An arginine on one of the target's strands stood out at this site: the starting binder met it with acidic side chains, a leucine and a backbone hydrogen bond. The target was a PqqD family protein from Pseudonocardiaceae, and the design an 83-residue minibinder. All structures and binding changes here came from computer predictions, with nothing measured at the bench.

Target sequence: MEHTIPLRRADVRTRRYRGVLVIATSERAFELNEEAEFVFRAIDGAATVHDIAARLADRYRYALLDAIADTWALVEALAERNVVVTAPGQAGATSSYGWTSPSAL

Starting binder: SEEEKEKLKEEYKKMAKKYLEELAEKESKKSGKSKEEVLKLLQEMFSDMLTEDMNDEEEEEPLDFSWYMIIFTYIVANYFANQ

Structure prediction before any mutation:
Amino acid sequence: MEHTIPLRRADVRTRRYRGVLVIATSERAFELNEEAEFVFRAIDGAATVHDIAARLADRYRYALLDAIADTWALVEALAERNVVVTAPGQAGATSSYGWTSPSAL
Amino acid sequence: SEEEKEKLKEEYKKMAKKYLEELAEKESKKSGKSKEEVLKLLQEMFSDMLTEDMNDEEEEEPLDFSWYMIIFTYIVANYFANQ
């Protein structure tokens, strides 16, 4: 879960409209608030959810565990909306591949 | 170029005309405002969206008509939800 590396899909578009970040997929568009935008902009195909959450916690003064939960929830919501994929090497599988599943269990 | 951007804006406004009329009818029924009033508002909002985006020089993937319609549908829904 928190060791998952999220990746932005190439088939989305983003535009700033009236100061707000709008994300569009082929199906819908929606906006991100400031904290969600911070997390989204931290998704670079290299940072894990844990790495992003540490940045979020530092920036906004959250407890790390709360930031991890919030960051994962956002990444999951973006994946559900086809904005990102989680990339442990298995499409459609959550963090089961060699990281959180084997060692966390 | 500026000339190409203006030509494309006019083309997209023409392509959107029927969709804007359909949106105006839907929103007119919900709000009780006349369809003509709502259509004029939607046409201005659509033109403004195109102008803002086409004047933005930041490098992002170009938007074609279908992308503008997806984003505009959101903008309209958000506008009327906040009335």

Each round mutated the working design, meaning the best binder up to that point.

## Round 1: Glu61 and Ile70

Glu61 went to His and Ile70 to Asn. Loop residue Glu61 had salt-bridged target Arg13 and made the backbone bond to that central arginine, Arg15, while Ile70 in helix 3 lay against target Ser26 and Arg28. Within the binding region, these mutations strongly disfavored predicted binding. No reliable complex emerged to explain why, and the starting design stayed.

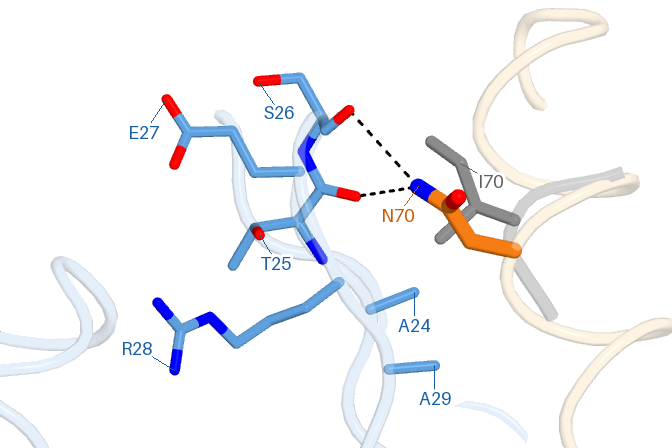
Ile70 to Asn near target Ser26 and Arg28, with the old side chain gray, the new one orange and target residues blue. Each close-up shows one of several predicted models, with close polar atoms joined by dashes; only those that persist from model to model count as bonds in the text.

## Round 2: Gln43

Gln43 in helix 2, which had no lasting target contact, went to Glu. With it, the binder likely ranked alongside the working design. Glu43 stayed off the interface too, probably leaving its charge without a partner, and was not kept.

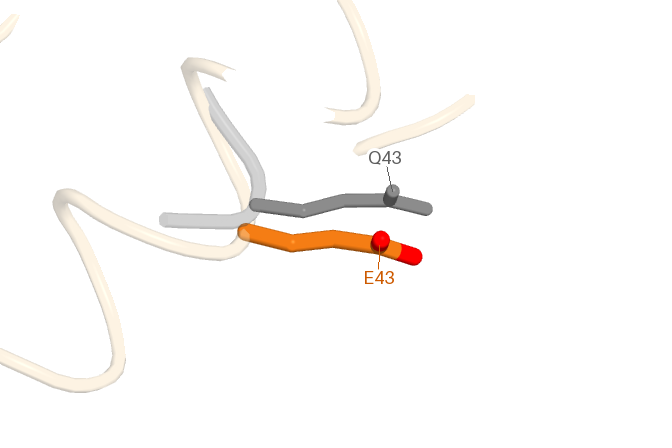
Gln43 to Glu, with no target residue close enough to draw.

## Round 3: Glu61 and Trp67

Glu61 to His came with Trp67 to Tyr. Glu61 held target Arg13 and Arg15, and Trp67 in helix 3 covered target Arg13, Ala24, Thr25 and Ser26. According to the structural model, the pair increased binding, and both were carried forward.

His61 gave up the salt bridge but kept the packing and backbone bond. Tyr67 retained most of the tryptophan's contacts and hydrogen-bonded to the backbone of target Asp11. A ring tipped with a hydroxyl plausibly suited that spot, though the credit could not be divided.

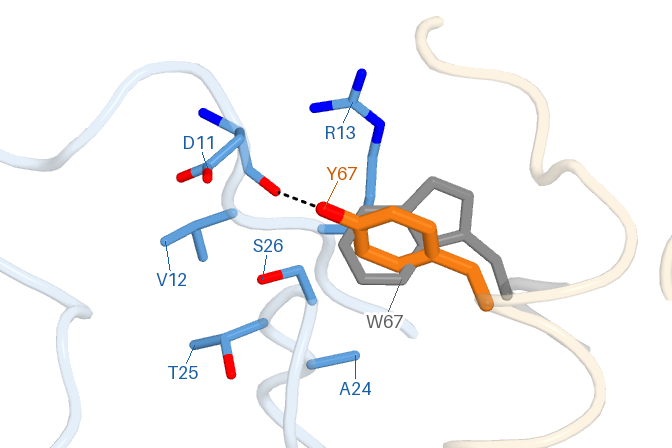
Trp67 to Tyr beside target Asp11, Arg13, Ala24 and Thr25.

## Round 4: Pro62

Pro62, a loop residue that only grazed target Arg13 and Arg15, went to Ile. Applied to the working design, this was binding-neutral in the prediction. Ile62 merely brushed Arg15, and the binder shifted, losing salt bridges there while its Asp48 gained one to target Arg18. The changes may have canceled out, and Pro62 stayed.

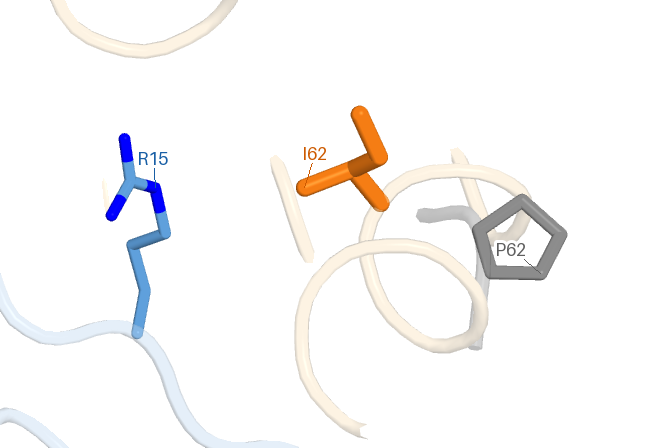
Pro62 to Ile near target Arg15.

## Round 5: Pro62 and Tyr67

Pro62 went to Gly and Tyr67 to Asn. The proline was peripheral, while the tyrosine bonded to target Asp11 and lay on Arg13, Ala24 and Thr25. Grafting these onto the working design greatly loosened its predicted grip, and they were dropped. No dependable pose remained; a floppier loop or the missing ring could have been responsible.

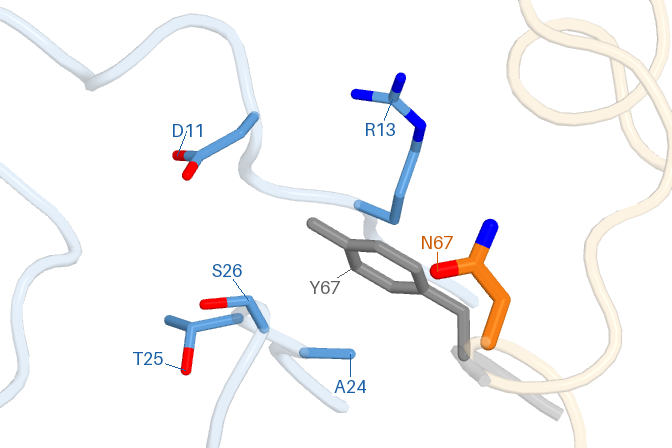
Tyr67 to Asn, laid onto the earlier pose, near target Asp11, Arg13 and Ala24.

## Round 6: Ser66 and Ile70

In helix 3, Ser66 went to Thr and Ile70 to Asn. Ser66 had no steady partner, and Ile70 rested on the target from Ser26 through Ala29. When introduced into this binder, the pair improved predicted binding and joined the working design.

Thr66 touched target Ser26, while Asn70 hydrogen-bonded to the backbone of target Thr25 and Ser26 and still packed against Arg28. An amide can satisfy exposed backbone groups as isoleucine cannot. Yet His61 and Asn70 had fared badly together in round 1, so their value apparently depended on Tyr67, Thr66 or both.

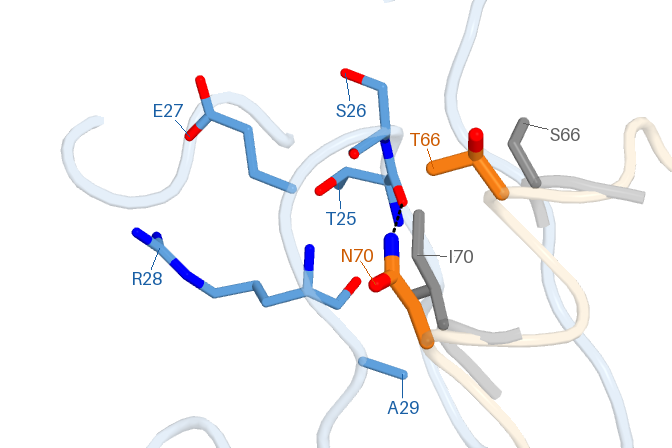
Ser66 to Thr and Ile70 to Asn beside target Thr25, Ser26 and Arg28.

## Round 7: Glu60 and Asn70

Glu60 went to Pro and Asn70 back to Ile. Loop residue Glu60 only skimmed target Arg15, while Asn70 made the backbone bonds just described. These mutations heavily disfavored modelled binding and were discarded. Pro60 found no partner, and Ile70 packed on target Ala24, Ser26 and Arg28 in a shifted pose. The lost hydrogen bonds were a likely cost, though proline may also have constrained the loop.

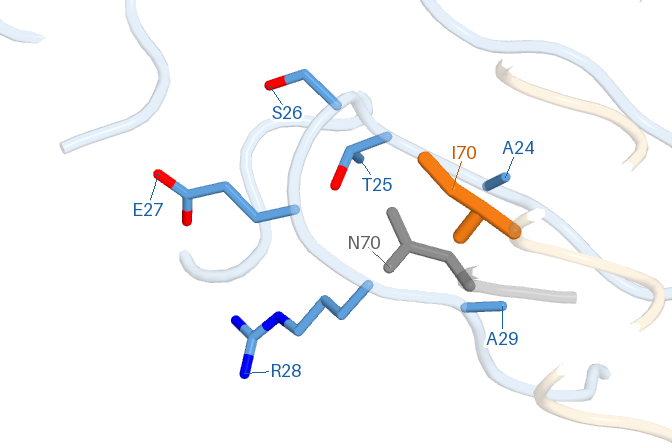
Asn70 to Ile along target Ala24 through Ala29.

## Round 8: Ile75 and Ala77

Ile75 and Ala77 in helix 3 both went to Val. Ile75 leaned on target Tyr17, and Ala77 had no regular target contact. With these, the binder likely ranked far below the working design, which stood. Val75 still met Tyr17 and Val77 gained nothing, so the contacts did not explain the drop.

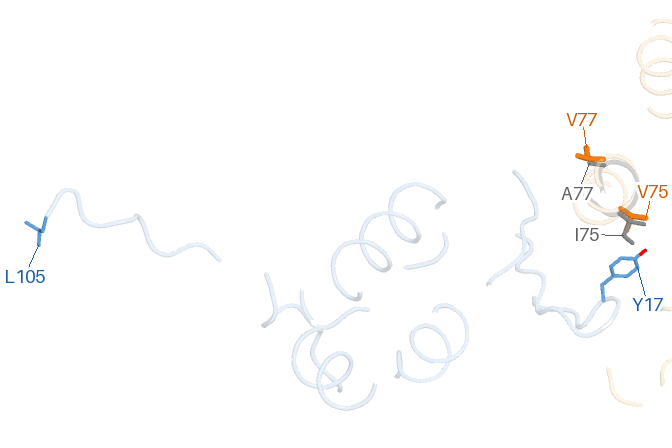
Ile75 to Val and Ala77 to Val, with target Tyr17 and Leu105.

## Round 9: Tyr67 and Ala77

Tyr67 went to Arg and Ala77 to Leu. Only the tyrosine had engaged the target, around Asp11 and Arg13. The structural model indicated sharply decreased binding, so neither was kept. It gave no trustworthy pose, though a positive charge beside target Arg13 might have been repelled.

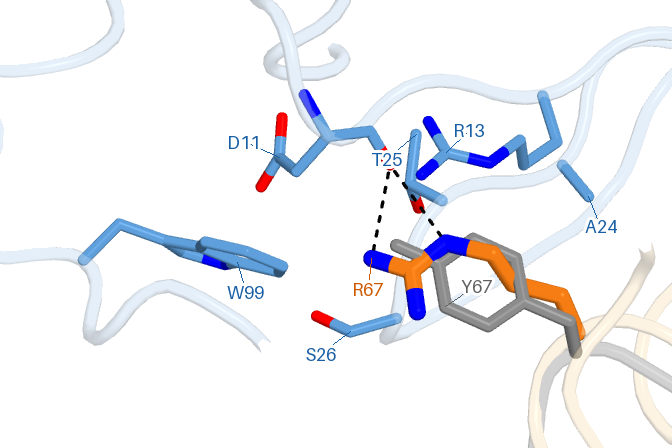
Tyr67 to Arg near target Asp11, Arg13 and Thr25.

## Round 10: Asp53 and Glu60

Asp53 went to Gln and Glu60 to Trp. Asp53 in helix 2 salt-bridged target Arg15, which Glu60 hardly reached. Applied to the working design, the pair strongly disfavored computed binding and was rejected. The binder could not be placed with confidence, leaving the cause open.

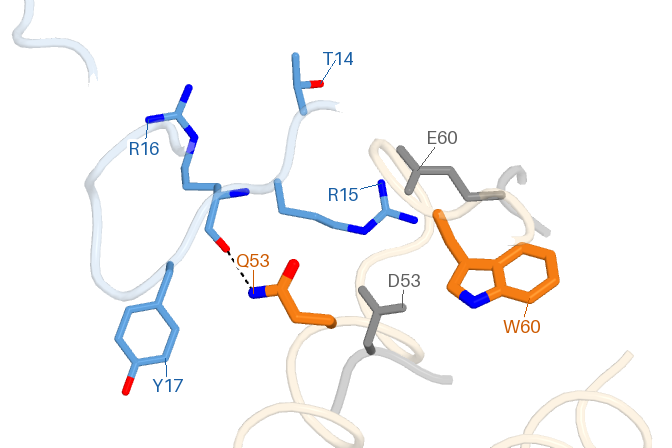
Asp53 to Gln and Glu60 to Trp near target Arg15, Arg16 and Tyr17.

## Round 11: Asp53 and Glu60

The same residues flanking target Arg15 were changed more conservatively, Asp53 to Asn and Glu60 to Asp. Grafting them in weakened the predicted grip considerably, and the working design stayed. Asn53 touched Arg15 without a salt bridge, Asp60 remained marginal, and the pose shifted. Asparagine may have given up the charge without offering anything in return, but it was not tested alone.

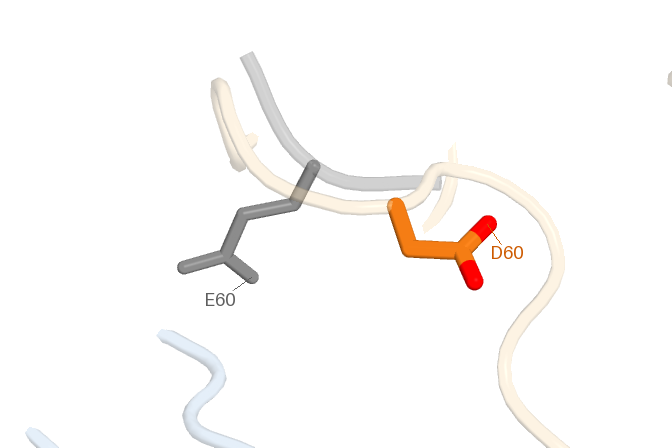
Glu60 to Asp, with the old binder laid onto the new pose and no target residue near enough to draw.

## Round 12: Glu60 and Tyr67

Glu60, at the fringe of target Arg15, went to Lys, and Tyr67, bonded to target Asp11, went to Phe. In this binder they badly impaired predicted binding and were dropped. Lys60 made no stable contact. Phe67 packed on target Arg13, Thr25 and Ser26 but had no hydroxyl for Asp11. That loss could have mattered, as could a positive charge near an arginine-rich strand.

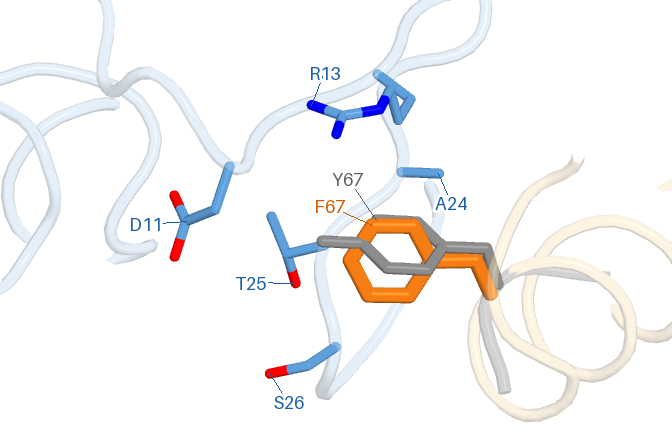
Tyr67 to Phe among target Asp11, Arg13, Thr25 and Ser26.

## Round 13: Tyr67 and Asn70

Tyr67 went to Trp and Asn70 to Ser, replacing the side chains bonded to the target backbone at Asp11, Thr25 and Ser26. These mutations markedly disfavored predicted binding and were not retained. No convincing pose formed, perhaps because tryptophan lacked the hydroxyl and serine the amide's reach.

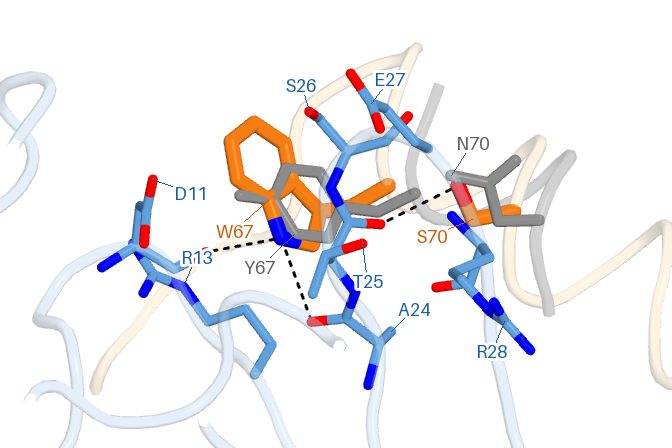
Tyr67 to Trp and Asn70 to Ser near target Asp11, Arg13, Thr25 and Ser26.

## Round 14: Asp53

Asp53, with its salt bridge to target Arg15, went to Leu. With this mutation, the binder likely ranked above the working design, and it took over that role.

Leu53 packed on both target Arg15 and Tyr17. The pose shifted, bringing binder Met49 and Glu52 onto Tyr17, with Glu52 also bonding to the backbone of target Arg18. Arginine's carbon chain and a tyrosine ring offer a fairly nonpolar surface, and covering it apparently outweighed the salt bridge. The polar Asn and Gln would have been less suited to that job.

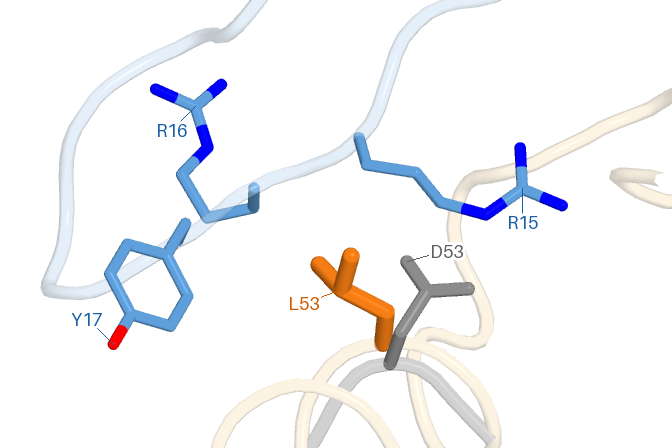
Asp53 to Leu beside target Arg15 and Tyr17, with the old binder laid onto the new pose.

## Round 15: Asp48 and Tyr74

Asp48 went to Glu and Tyr74 to Phe. Asp48 in helix 2 just reached target Arg18, while Tyr74 in helix 3 covered target Ala29, Phe30 and Glu31 and hydrogen-bonded to the last. According to the structural model, binding was essentially unaffected, and neither was adopted. Glu48 salt-bridged Arg18, and Phe74 kept the packing without the hydrogen bond. Either both changes were minor or they offset each other.

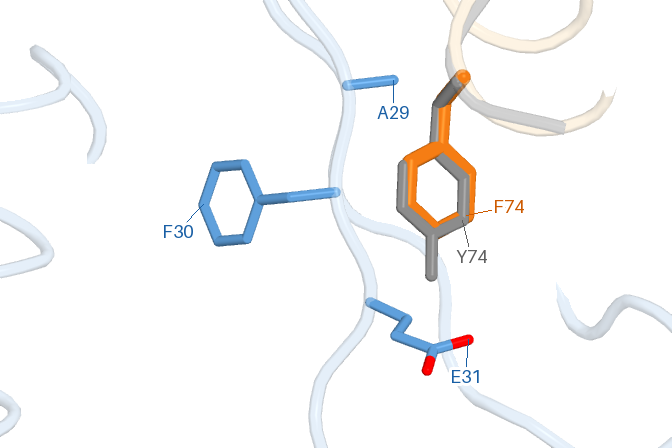
Tyr74 to Phe against target Ala29, Phe30 and Glu31.

## Round 16: Leu63 and Tyr74

Leu63 went to Trp and Tyr74 to His. Loop residue Leu63 rested on target Arg13 and Arg15, and Tyr74 spanned target Ala29 to Glu31. Applied together, they strongly disfavored modelled binding and were discarded. Trp63 also reached target Thr14, but binder His61 lost its backbone bond to Arg15. His74 lost Ala29 and the bond to Glu31. Loop crowding or the smaller, more polar ring could have been to blame.

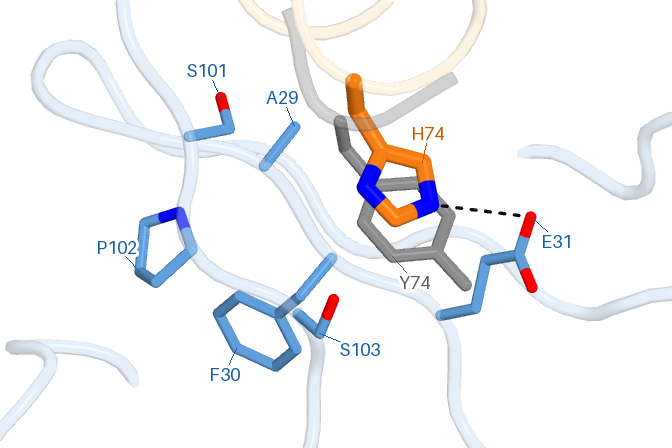
Tyr74 to His near target Ala29, Phe30 and Glu31.

## Round 17: Leu53 and Ile71

Leu53 went back to Asp and Ile71 to Trp. Leu53 covered target Arg15 and Tyr17, and Ile71 in helix 3 sat on target Val22, Ala24 and Ala29. Grafting these in greatly loosened the predicted grip, so the working design stood. Asp53 regained its salt bridge, Trp71 lay on Arg15 and Tyr17, and binder Met49 and Glu52 left Tyr17 as the pose moved. The reversion probably undid round 14's gain, and tryptophan may have been too large for isoleucine's patch.

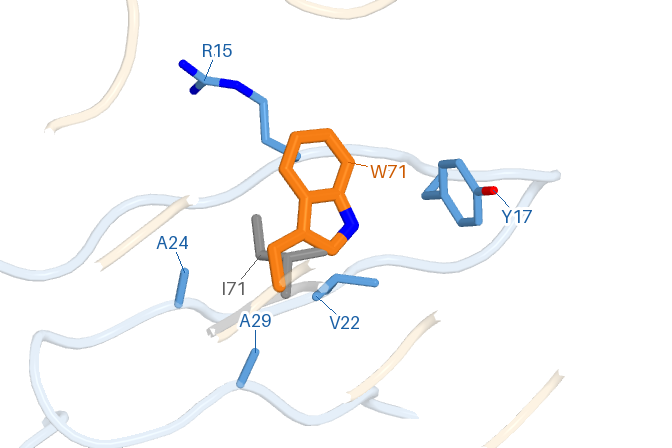
Ile71 to Trp among target Arg15, Tyr17, Val22, Ala24 and Ala29.

## Round 18: Thr66 and Tyr67

Thr66 went to Met and Tyr67 to Gln. Thr66 lightly touched target Ser26 and Trp99, while Tyr67 bonded to target Asp11 and covered Arg13 and Ala24 through Ser26. Once introduced, they severely impaired predicted binding and were rejected. Met66 had no consistent partner. Gln67 kept the Asp11 bond but lost Thr25 and Ser26, suggesting that the bond without the ring's coverage was not enough.

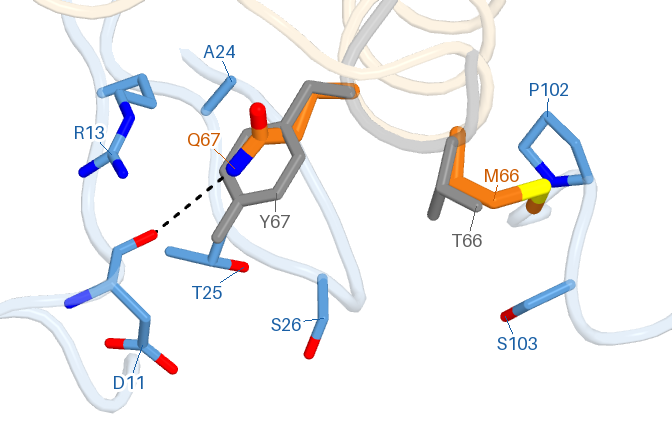
Thr66 to Met and Tyr67 to Gln near target Asp11, Arg13, Ala24 and Ser26.

## Round 19: Phe65 and Tyr67

Phe65, which lay against target Trp99, went to Tyr, and Tyr67, with the same contacts as before, went to Pro. The pair strongly disfavored predicted binding and was not kept. Tyr65 left Trp99, Pro67 lost the Asp11 bond, and binder Met49 and Glu52 slid off target Tyr17. Proline may also have distorted helix 3.

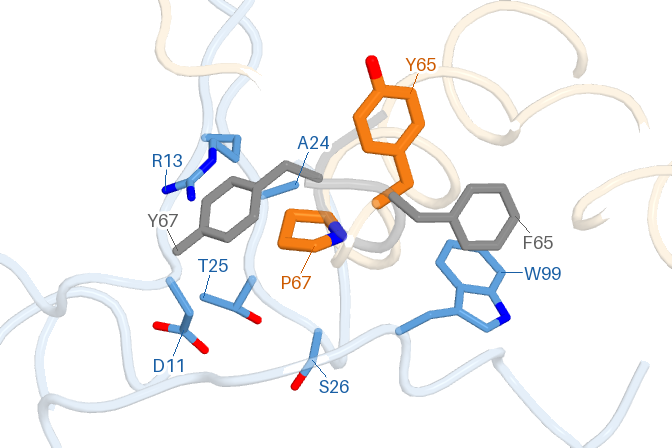
Phe65 to Tyr and Tyr67 to Pro near target Asp11, Arg13 and Trp99, with the old binder laid onto the new pose.

## What the predictions favored

The best design came from round 14 and carried Asp53 to Leu, Glu61 to His, Ser66 to Thr, Trp67 to Tyr and Ile70 to Asn. It had a confidently modelled interface and was predicted to bind far better than the start.

Final binder: SEEEKEKLKEEYKKMAKKYLEELAEKESKKSGKSKEEVLKLLQEMFSDMLTELMNDEEEEHPLDFTYYMNIFTYIVANYFANQ

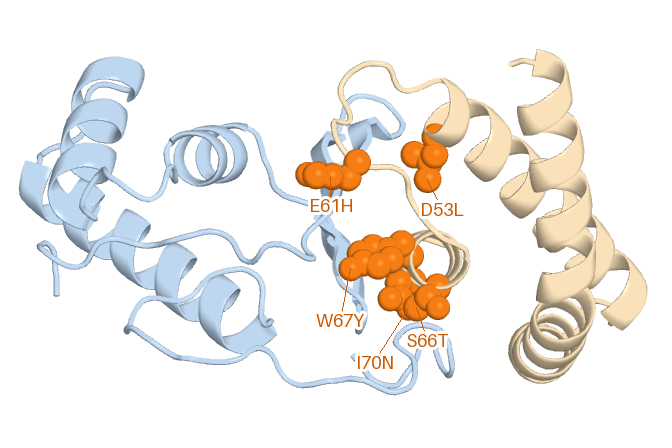
The final complex, with the target pale blue, the binder pale orange and side chains differing from the start as orange spheres.

The predictions favored nonpolar cover for the target's strands and hydrogen bonds to its exposed backbone. Binder position 53 did best as leucine across target Arg15 and Tyr17, the only gain traced to a single mutation. Position 67 favored tyrosine, combining a ring against target Arg13 with a bond to Asp11. Alongside Thr66 and Tyr67, position 70 favored asparagine, bonded to target Thr25 and Ser26.

Around that core, binder His61 and Leu63 lay along target Arg13 and Arg15, Ile71 covered Val22, Ala24 and Ala29, and Met49, Glu52 and Ile75 surrounded Tyr17. Binder Phe65 and Met69 met target Trp99. Position 74 suited a tyrosine ring over target Ala29 to Glu31, and tolerated phenylalanine when paired with Glu48.

The predictions argued against replacing Tyr67 or Asn70, putting tryptophan at 63 or 71, and altering positions 60 or 77, though all of that evidence came from paired mutations. They also cautioned against assuming that every target arginine needs an acidic partner.